Q: What is the target?

A: It is a DUF1801 domain-containing protein from Burkholderiales, possibly just one domain of it.

Q: And the site?

A: It is a largely helical surface, with nonpolar side chains bordered by charged ones. An 84-residue minibinder meets it with two helices. All structures and binding outcomes here are computational estimates, and none has been measured.

Q: The target sequence is: MPATYAAIKRAVIDVVDDFASKDDVVDNYKPSGGKLYDAKTKLITLYINDPVLAMMPIRFNKALRKVAGSGWKNVGSLDLMKKKTIGDLIKLACSAAKVTVSAGEPT

The starting binder is: SKKEVFKDFENAVRVFVKYMKDGKEISKKQQIRFLSILLEDIRTEFGVSKKKAKKILKKLVKKFAKDNSKIKKSLEEQIDSLEN

Predicted structure:
């Protein structure tokens, strides 16, 4: 069964939530009226920096393989370390799962 | 494969140690979180005890921090202090 965009997005957000430093975010990042985990959220504001991105492949691939199935192509630390926003991670996951990002979706 | 997963752990520790050597800000809370996540993932991916996972993680820290005894000692002490 091919993965859906919604399932991929949910899995990516769950991985981001695993790695986000929630206590630091509450203390240091307070978006005015906005969602904490929208597509434009910069990973650095969640304290997801280069070292965190470098360890992310382990859980990222595991979670996305569960959603995308046997066709999932693992992503590496170099691919992840190039990404700056949650939307960037969603696009990477969609590309690796061969799922088209829908026009107008908040990524 | 377990060899690809081990390479991912090596890369993670290498990048983390380099980040600290470069003097970039990582709070103690973030350091503990980084080490906790790695410890848990080593346990689950290799199916080993917590004690053995700590040994593996300390070996990786020693490998990449051998030229900086302050960072090496700090990270090894934090690994030893990690709960379950």
């Amino acid at each position: 069964m091919p993965a859906t965009y919604a399932a991929i997005k949910r899995a990516v957000i769950d991985v981001v939530d695993d790695f986000a430093s929630k206590d630091d975010v509450v203390d240091n990042y307070k978006p005015s009226g906005g969602k904490l985990y929208d597509a434009k959220t910069k990973l650095i504001t969640l304290y997801i920096n280069d070292p965190v991105l470098a360890m992310m492949p382990i859980r990222f691939n595991k979670a996305l393989r569960k959603v995308a199935g046997s066709g999932w192509k693992n992503v590496g630390s170099l691919d992840l370390m190039k990404k700056k926003t949650i939307g960037d991670l969603i696009k990477l996951a969609c590309s690796a799962a061969k799922v088209t990002v829908s026009a107008g979706e908040p990524t | 494969s377990k060899k690809e997963v081990f390479k991912d752990f090596e890369n993670a520790v290498r990048v983390f140690v380099k980040y600290m050597k470069d003097g970039k800000e990582i709070s103690k809370k973030q350091q503990i979180r980084f080490l906790s996540i790695l410890l848990e993932d080593i346990r689950t991916e290799f199916g080993v005890s917590k004690k053995k996972a700590k040994k593996i993680l300390k070996k990786l820290v020693k490998k990449f921090a051998k030229d900086n005894s302050k960072i090496k000692k700090s990270l090894e002490e934090q690994i030893d202090s990690l709960e379950n």

Each variant is compared with the template, the best design so far. How does Glu45Lys, in the binder's second helix, fare?

A: It is computed to be unfavorable. Glu45 packs against target Ile58 and forms a salt bridge with target Lys62. Lysine loses the bridge and only grazes Ile58. Placing a positive charge near Lys62 is the likely cost.

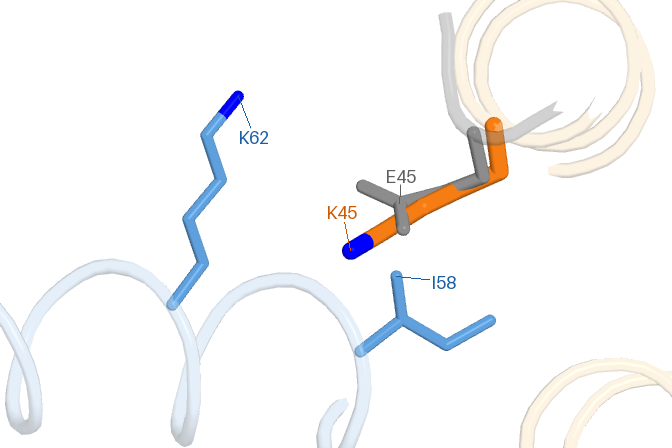
Glu45Lys is shown near Ile58 and Lys62, with the old side chain gray, the new one orange and target residues blue. Here and below, any dashes link polar atoms that lie close in one sampled model; the discussion ignores those that don't recur across predictions.

Q: What about Phe34Leu, in the same helix?

A: This replacement is computed to be unfavorable. Phe34 rests on target Pro51 and Met55, whereas leucine meets Val52 and Met55. Binder Phe16 shifts from Pro51 to Met55, and binder Ile37 loses Met55. The broad ring seems to organize the surrounding packing.

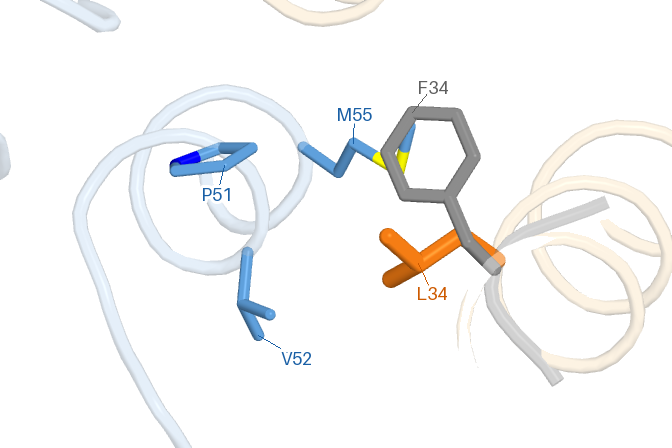
Phe34Leu is shown with target Pro51, Val52 and Met55.

Q: And Ala12Trp, in the first helix?

A: The variant is computed to be strongly unfavorable. Ala12 sits against target Met55, and with tryptophan there the complex cannot be modelled reliably. There is probably no room for such a large side chain.

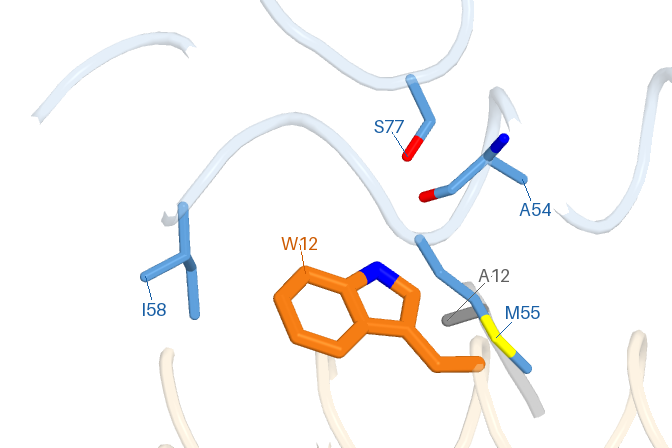
Ala12Trp is shown with target Ala54, Met55, Ile58 and Ser77.

Q: What does Asp41Ala do in the second helix?

A: It is computed to be unfavorable by a wide margin. Asp41 packs against target Ile58 and Arg59 and pairs with the arginine's charge. Alanine merely brushes Ile58, and binder Asp8 and Glu45 lose their packing on that residue too. The salt bridge may anchor this part of the interface.

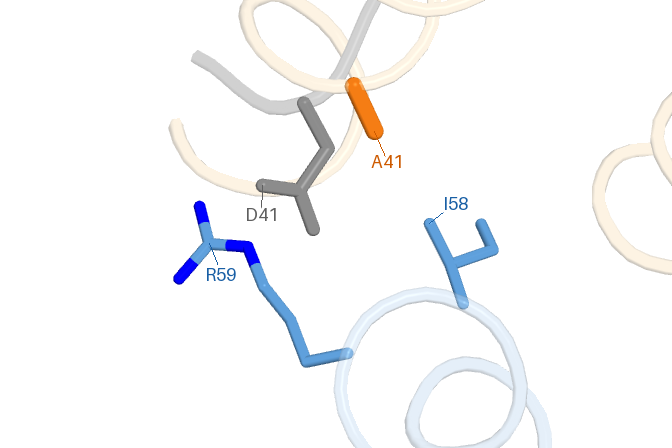
Asp41Ala is shown with target Ile58 and Arg59.

Q: How about Ser27Thr, in the loop between those helices?

A: The effect is computed to be neutral. Neither serine nor threonine makes lasting contact with the target, so the extra methyl group apparently matters little.

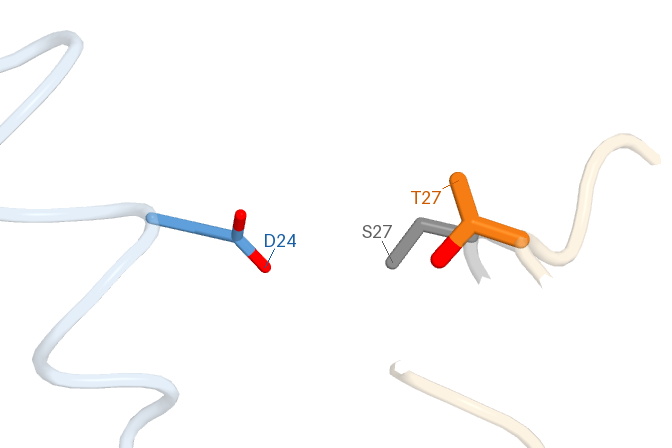
Ser27Thr is shown with target Asp24.

Q: What happens with Tyr19Leu, in the first helix?

A: That is computed to be unfavorable. Tyr19 lies against target Asp50 and Pro51, and leucine keeps both while adding Met81. Binder Ile26 also settles onto Pro51. However, binder Ala12 loses Met55, Phe34 loses Pro51, and Arg33 loses its hydrogen bond to the backbone of target Ala20. Swapping a flat ring for a branched chain appears to disturb the wider fit.

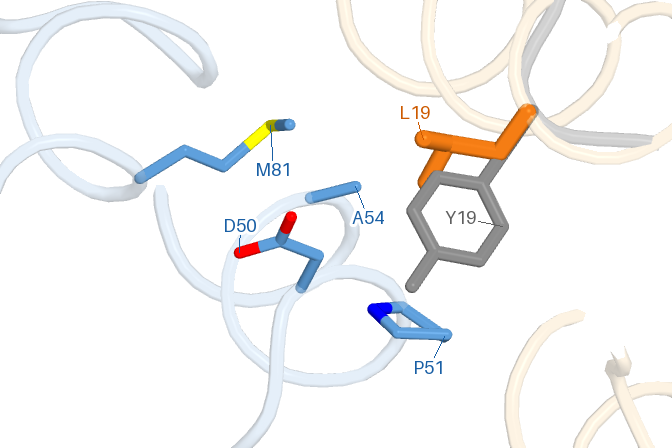
Tyr19Leu is shown with target Asp50, Pro51, Ala54 and Met81, the old binder overlaid on the new pose.

Q: And Lys29Leu, in the second helix?

A: It is computed to make little difference. The salt bridge from Lys29 to target Asp23 gives way to a glancing contact, while binder Asn11 gains a hydrogen bond to target Ser77. The bridge may be worth little, or the new bond may offset its loss.

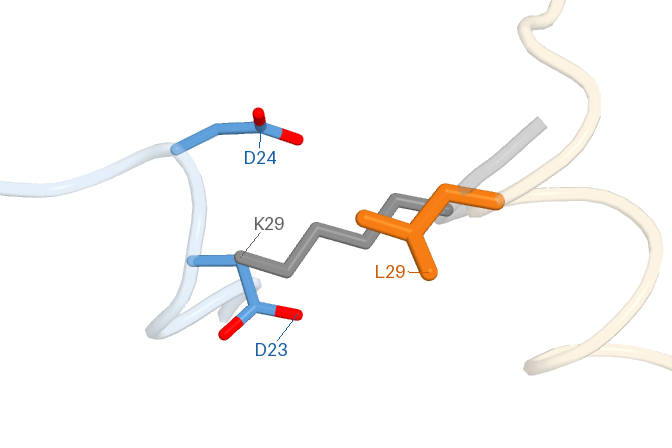
Lys29Leu is shown with target Asp23 and Asp24.

Q: What comes of Phe9Tyr, in the first helix?

A: The change is computed to be sharply unfavorable. Both rings pack against target Ile58, so the contacts offer no explanation. One possibility is that the added hydroxyl lands in a tight, nonpolar space.

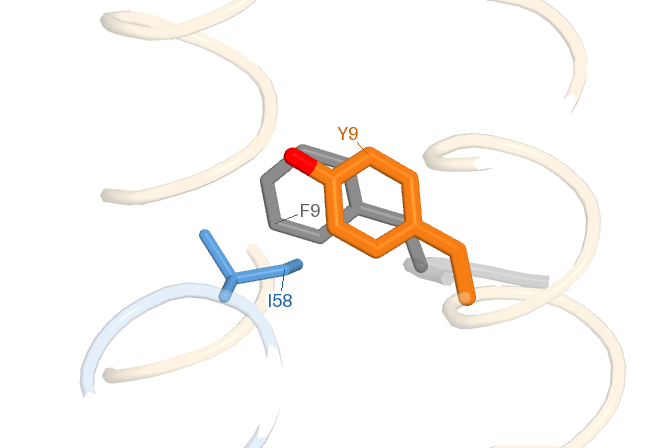
Phe9Tyr is shown with target Ile58.

Q: How does Ile37Trp, in the second helix, compare?

A: Tryptophan is computed to be unfavorable here. Ile37 packs against target Phe19 and Met55, and the larger residue retains both and reaches Val52 as well. Touching more of the target need not mean fitting better, and the bulky ring may crowd the site.

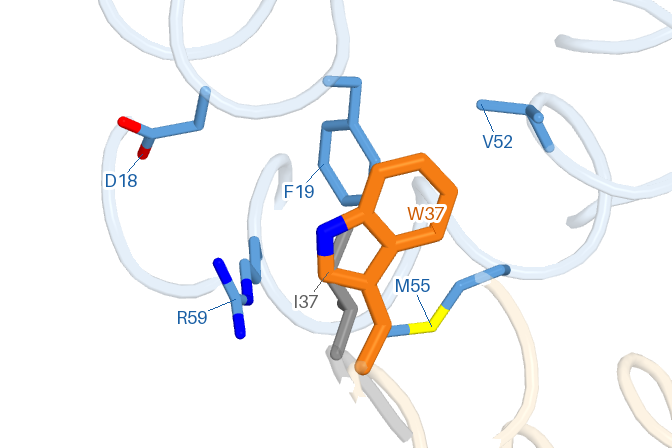
Ile37Trp is shown with target Asp18, Phe19, Val52, Met55 and Arg59.

Q: And Ile37Glu at the same position?

A: This one is computed to be strongly unfavorable. Glutamate gives up target Phe19 and Met55, and although it packs against Arg59, it lies close to the like charge of Asp18. Binder Asn11 gains its bond to target Ser77, but binder Asp8, Ala12 and Arg33 lose contacts with Ile58, Met55 and Ala20, respectively. The position seems to need a nonpolar side chain of moderate size.

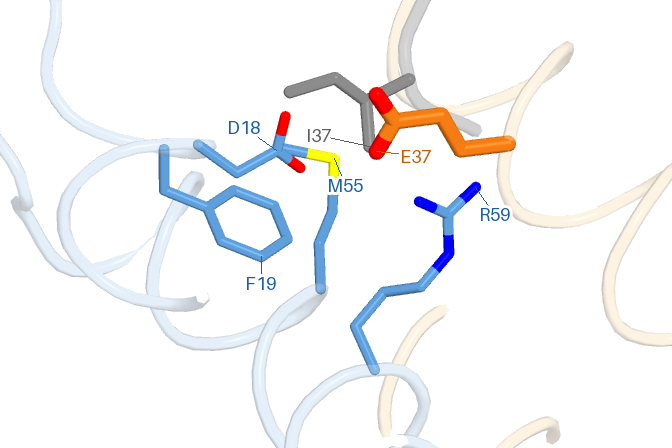
Ile37Glu is shown with target Asp18, Phe19, Met55 and Arg59.

Q: What about Glu45Phe?

A: It is computed to be roughly neutral. Phenylalanine has no stable contact with the target, so both the packing on Ile58 and the salt bridge to Lys62 appear dispensable. This suggests that the trouble with lysine here is its charge.

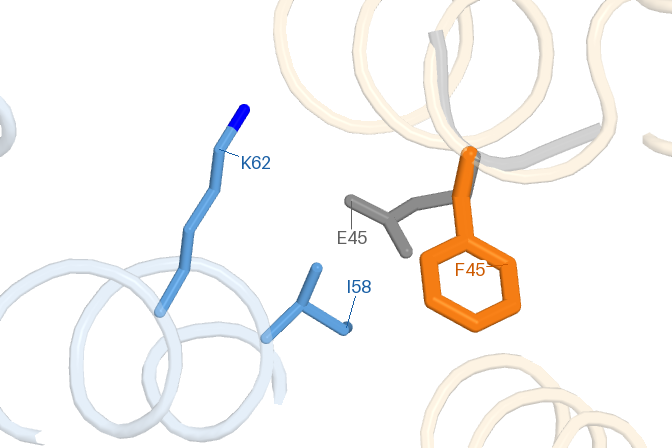
Glu45Phe is shown with target Ile58 and Lys62.

Q: How does Ala12Arg fare?

A: It is computed to be highly unfavorable. In place of alanine's close contact with target Met55, no dependable binding arrangement emerges. Flexible arginine and rigid tryptophan share this result, which points to size as the common problem.

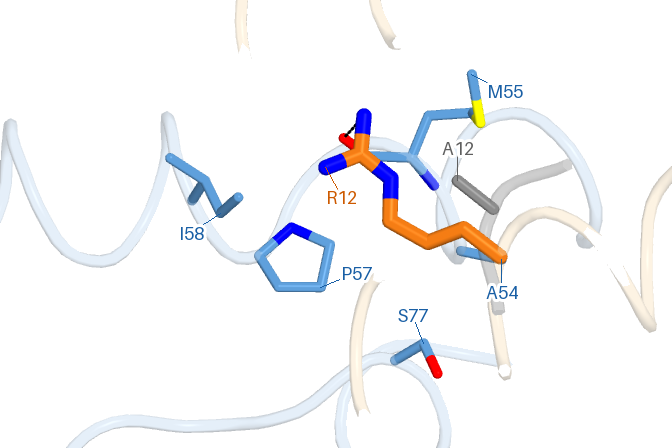
Ala12Arg is shown with target Ala54, Met55, Pro57, Ile58 and Ser77.

Q: What does Ile26Phe do in the loop?

A: This replacement is computed to be favorable. Ile26 only skims target Pro51, whereas phenylalanine packs against both Asn49 and Pro51. Binder Phe34 also picks up target Val52. Aromatic faces pair well with proline rings, and this one probably covers surface that isoleucine leaves open. The variant becomes the template.

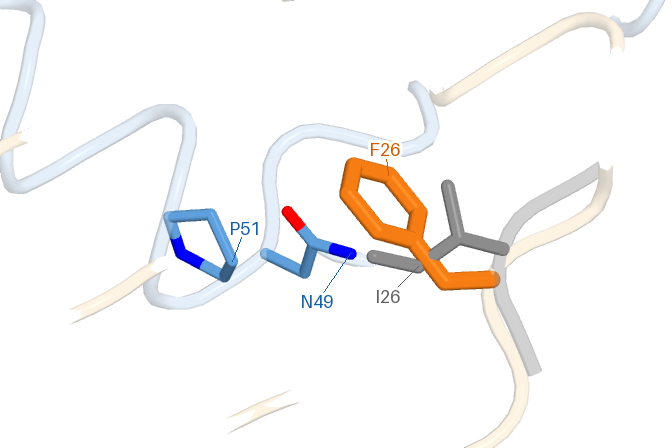
Ile26Phe is shown with target Asn49 and Pro51.

Q: With Phe26 in place, what does Phe34Leu do?

A: Here it is computed to be strongly unfavorable. Leucine keeps target Val52 and Met55 but trades Pro51 for Phe19. Binder Phe16 again moves from Pro51 to Met55, and binder Val15 loses target Asp50 and Met81. Binder Tyr19 gains Met81 and Gln30 hydrogen-bonds to target Asn49, apparently without compensating. Both leucine variants suggest that the aromatic packing around Pro51 depends on Phe34.

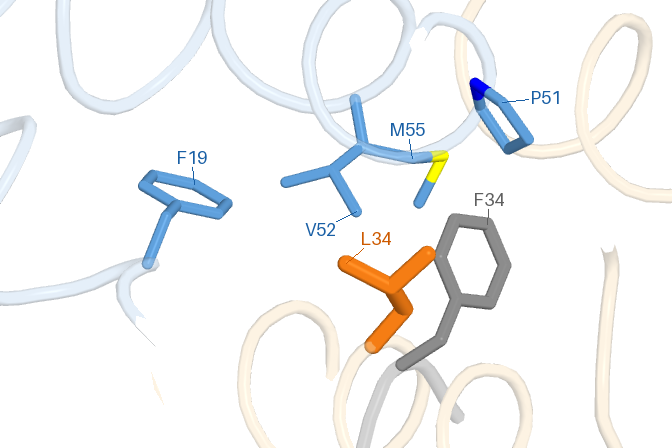
Phe34Leu is shown with target Phe19, Pro51, Val52 and Met55.

Q: And Tyr19His?

A: The outcome is computed to be neutral. In this template Tyr19 packs against target Asn49, Asp50 and Pro51, and histidine keeps only Pro51. A flat ring against the proline may be enough. The template retains tyrosine.

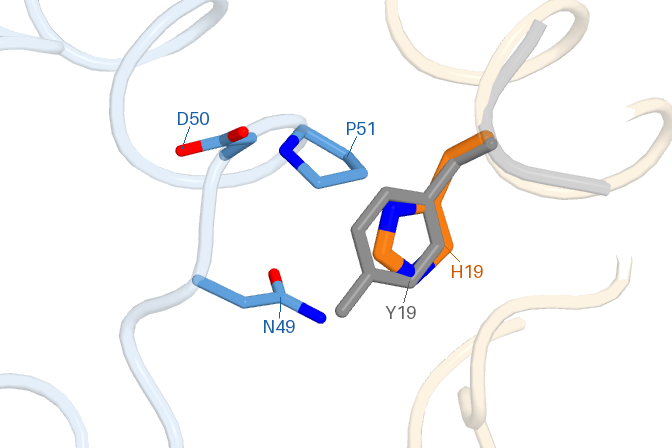
Tyr19His is shown with target Asn49, Asp50 and Pro51.

Q: What happens with Asp8His, in the first helix?

A: Histidine is computed to be favorable. Asp8 packs only against target Ile58, while His8 lies against Met55, Pro57 and Ile58 and hydrogen-bonds to the Met55 backbone. Binder Asn11 gains a bond to target Ser77, though binder Asp41 loses Ile58. This nonpolar patch plausibly prefers fuller coverage and no negative charge. His8 joins Phe26 in the template.

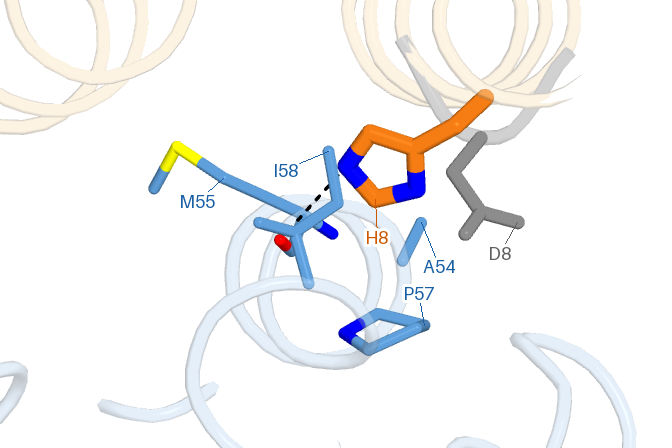
Asp8His is shown with target Ala54, Met55, Pro57 and Ile58.

Q: How does Tyr19Leu fare in this template?

A: It is computed to be severely unfavorable. Tyrosine rests on target Asn49, Asp50 and Pro51, but the leucine variant yields no trustworthy model of the complex. Since histidine is tolerated in the previous template, ring shape again looks important, though the contacts cannot show why the penalty is larger now.

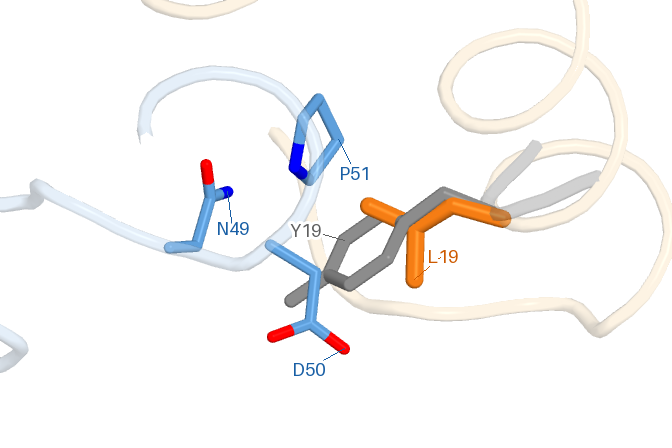
Tyr19Leu is shown with target Asn49, Asp50 and Pro51, the variant overlaid on the earlier design's pose.

Q: What about His8Ile?

A: The two are computed to be about equivalent. Isoleucine keeps target Pro57 and Ile58 but loses Met55 and the backbone hydrogen bond. Meanwhile, binder Val5 gains Ile58 and binder Ala12 gains target Ala54. Packing can apparently stand in for that bond. His8 stays.

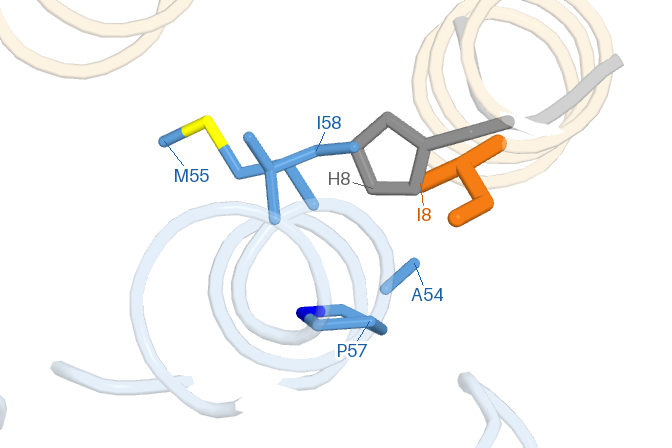
His8Ile is shown with target Ala54, Met55, Pro57 and Ile58.

Q: And Arg33Met, in the second helix?

A: That replacement is computed to be unfavorable. Arg33 hydrogen-bonds to the backbone of target Asp18 and Ala20 and packs against Ser21, despite the nearby positive charge of Lys22. Methionine only grazes target Phe19, Ala20 and Val52. It cannot donate those bonds, which probably explains the loss.

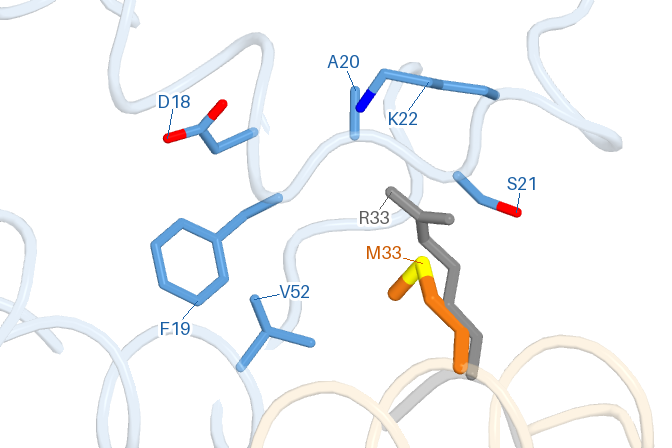
Arg33Met is shown with target Asp18, Phe19, Ala20, Ser21, Lys22 and Val52.

Q: Which design is best overall?

A: It is the template carrying Ile26Phe and Asp8His. Together they are computed to be strongly favorable relative to the start, and the interface is predicted with confidence.

Its sequence is: SKKEVFKHFENAVRVFVKYMKDGKEFSKKQQIRFLSILLEDIRTEFGVSKKKAKKILKKLVKKFAKDNSKIKKSLEEQIDSLEN

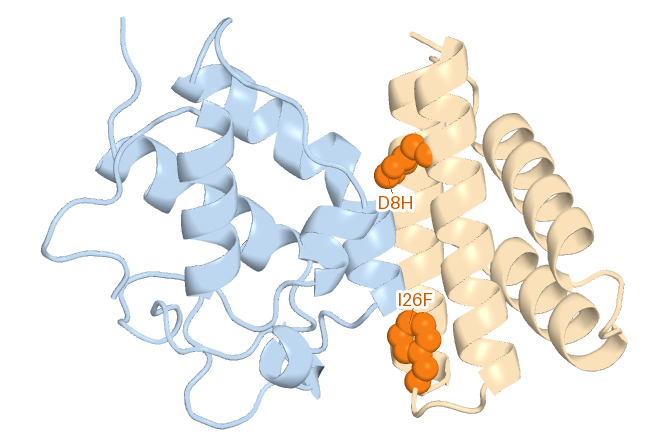
The final complex is shown with the target pale blue, the binder pale orange and the side chains that differ from the start as orange spheres.

Q: What does this target want from a binder?

A: The predictions favor close packing over the target's Pro51, Met55, Pro57 and Ile58. Around Pro51, they prefer rings: binder Phe26, Phe34, and tyrosine or histidine at position 19. Near Met55, they favor a small residue at binder position 12 and a moderately sized nonpolar one, Ile37. Histidine or isoleucine at position 8 covers target Pro57 and Ile58, with binder Phe9 alongside.

The polar contacts they favor most are binder Asp41 paired with target Arg59, and binder Arg33 bonded to the target backbone at Asp18 and Ala20. Binder positions 27, 29 and 45 look more forgiving.

They disfavor bulk at binder position 12, tyrosine at 9, leucine at 19 or 34, tryptophan or glutamate at 37, and a positive charge at 45, next to target Lys62.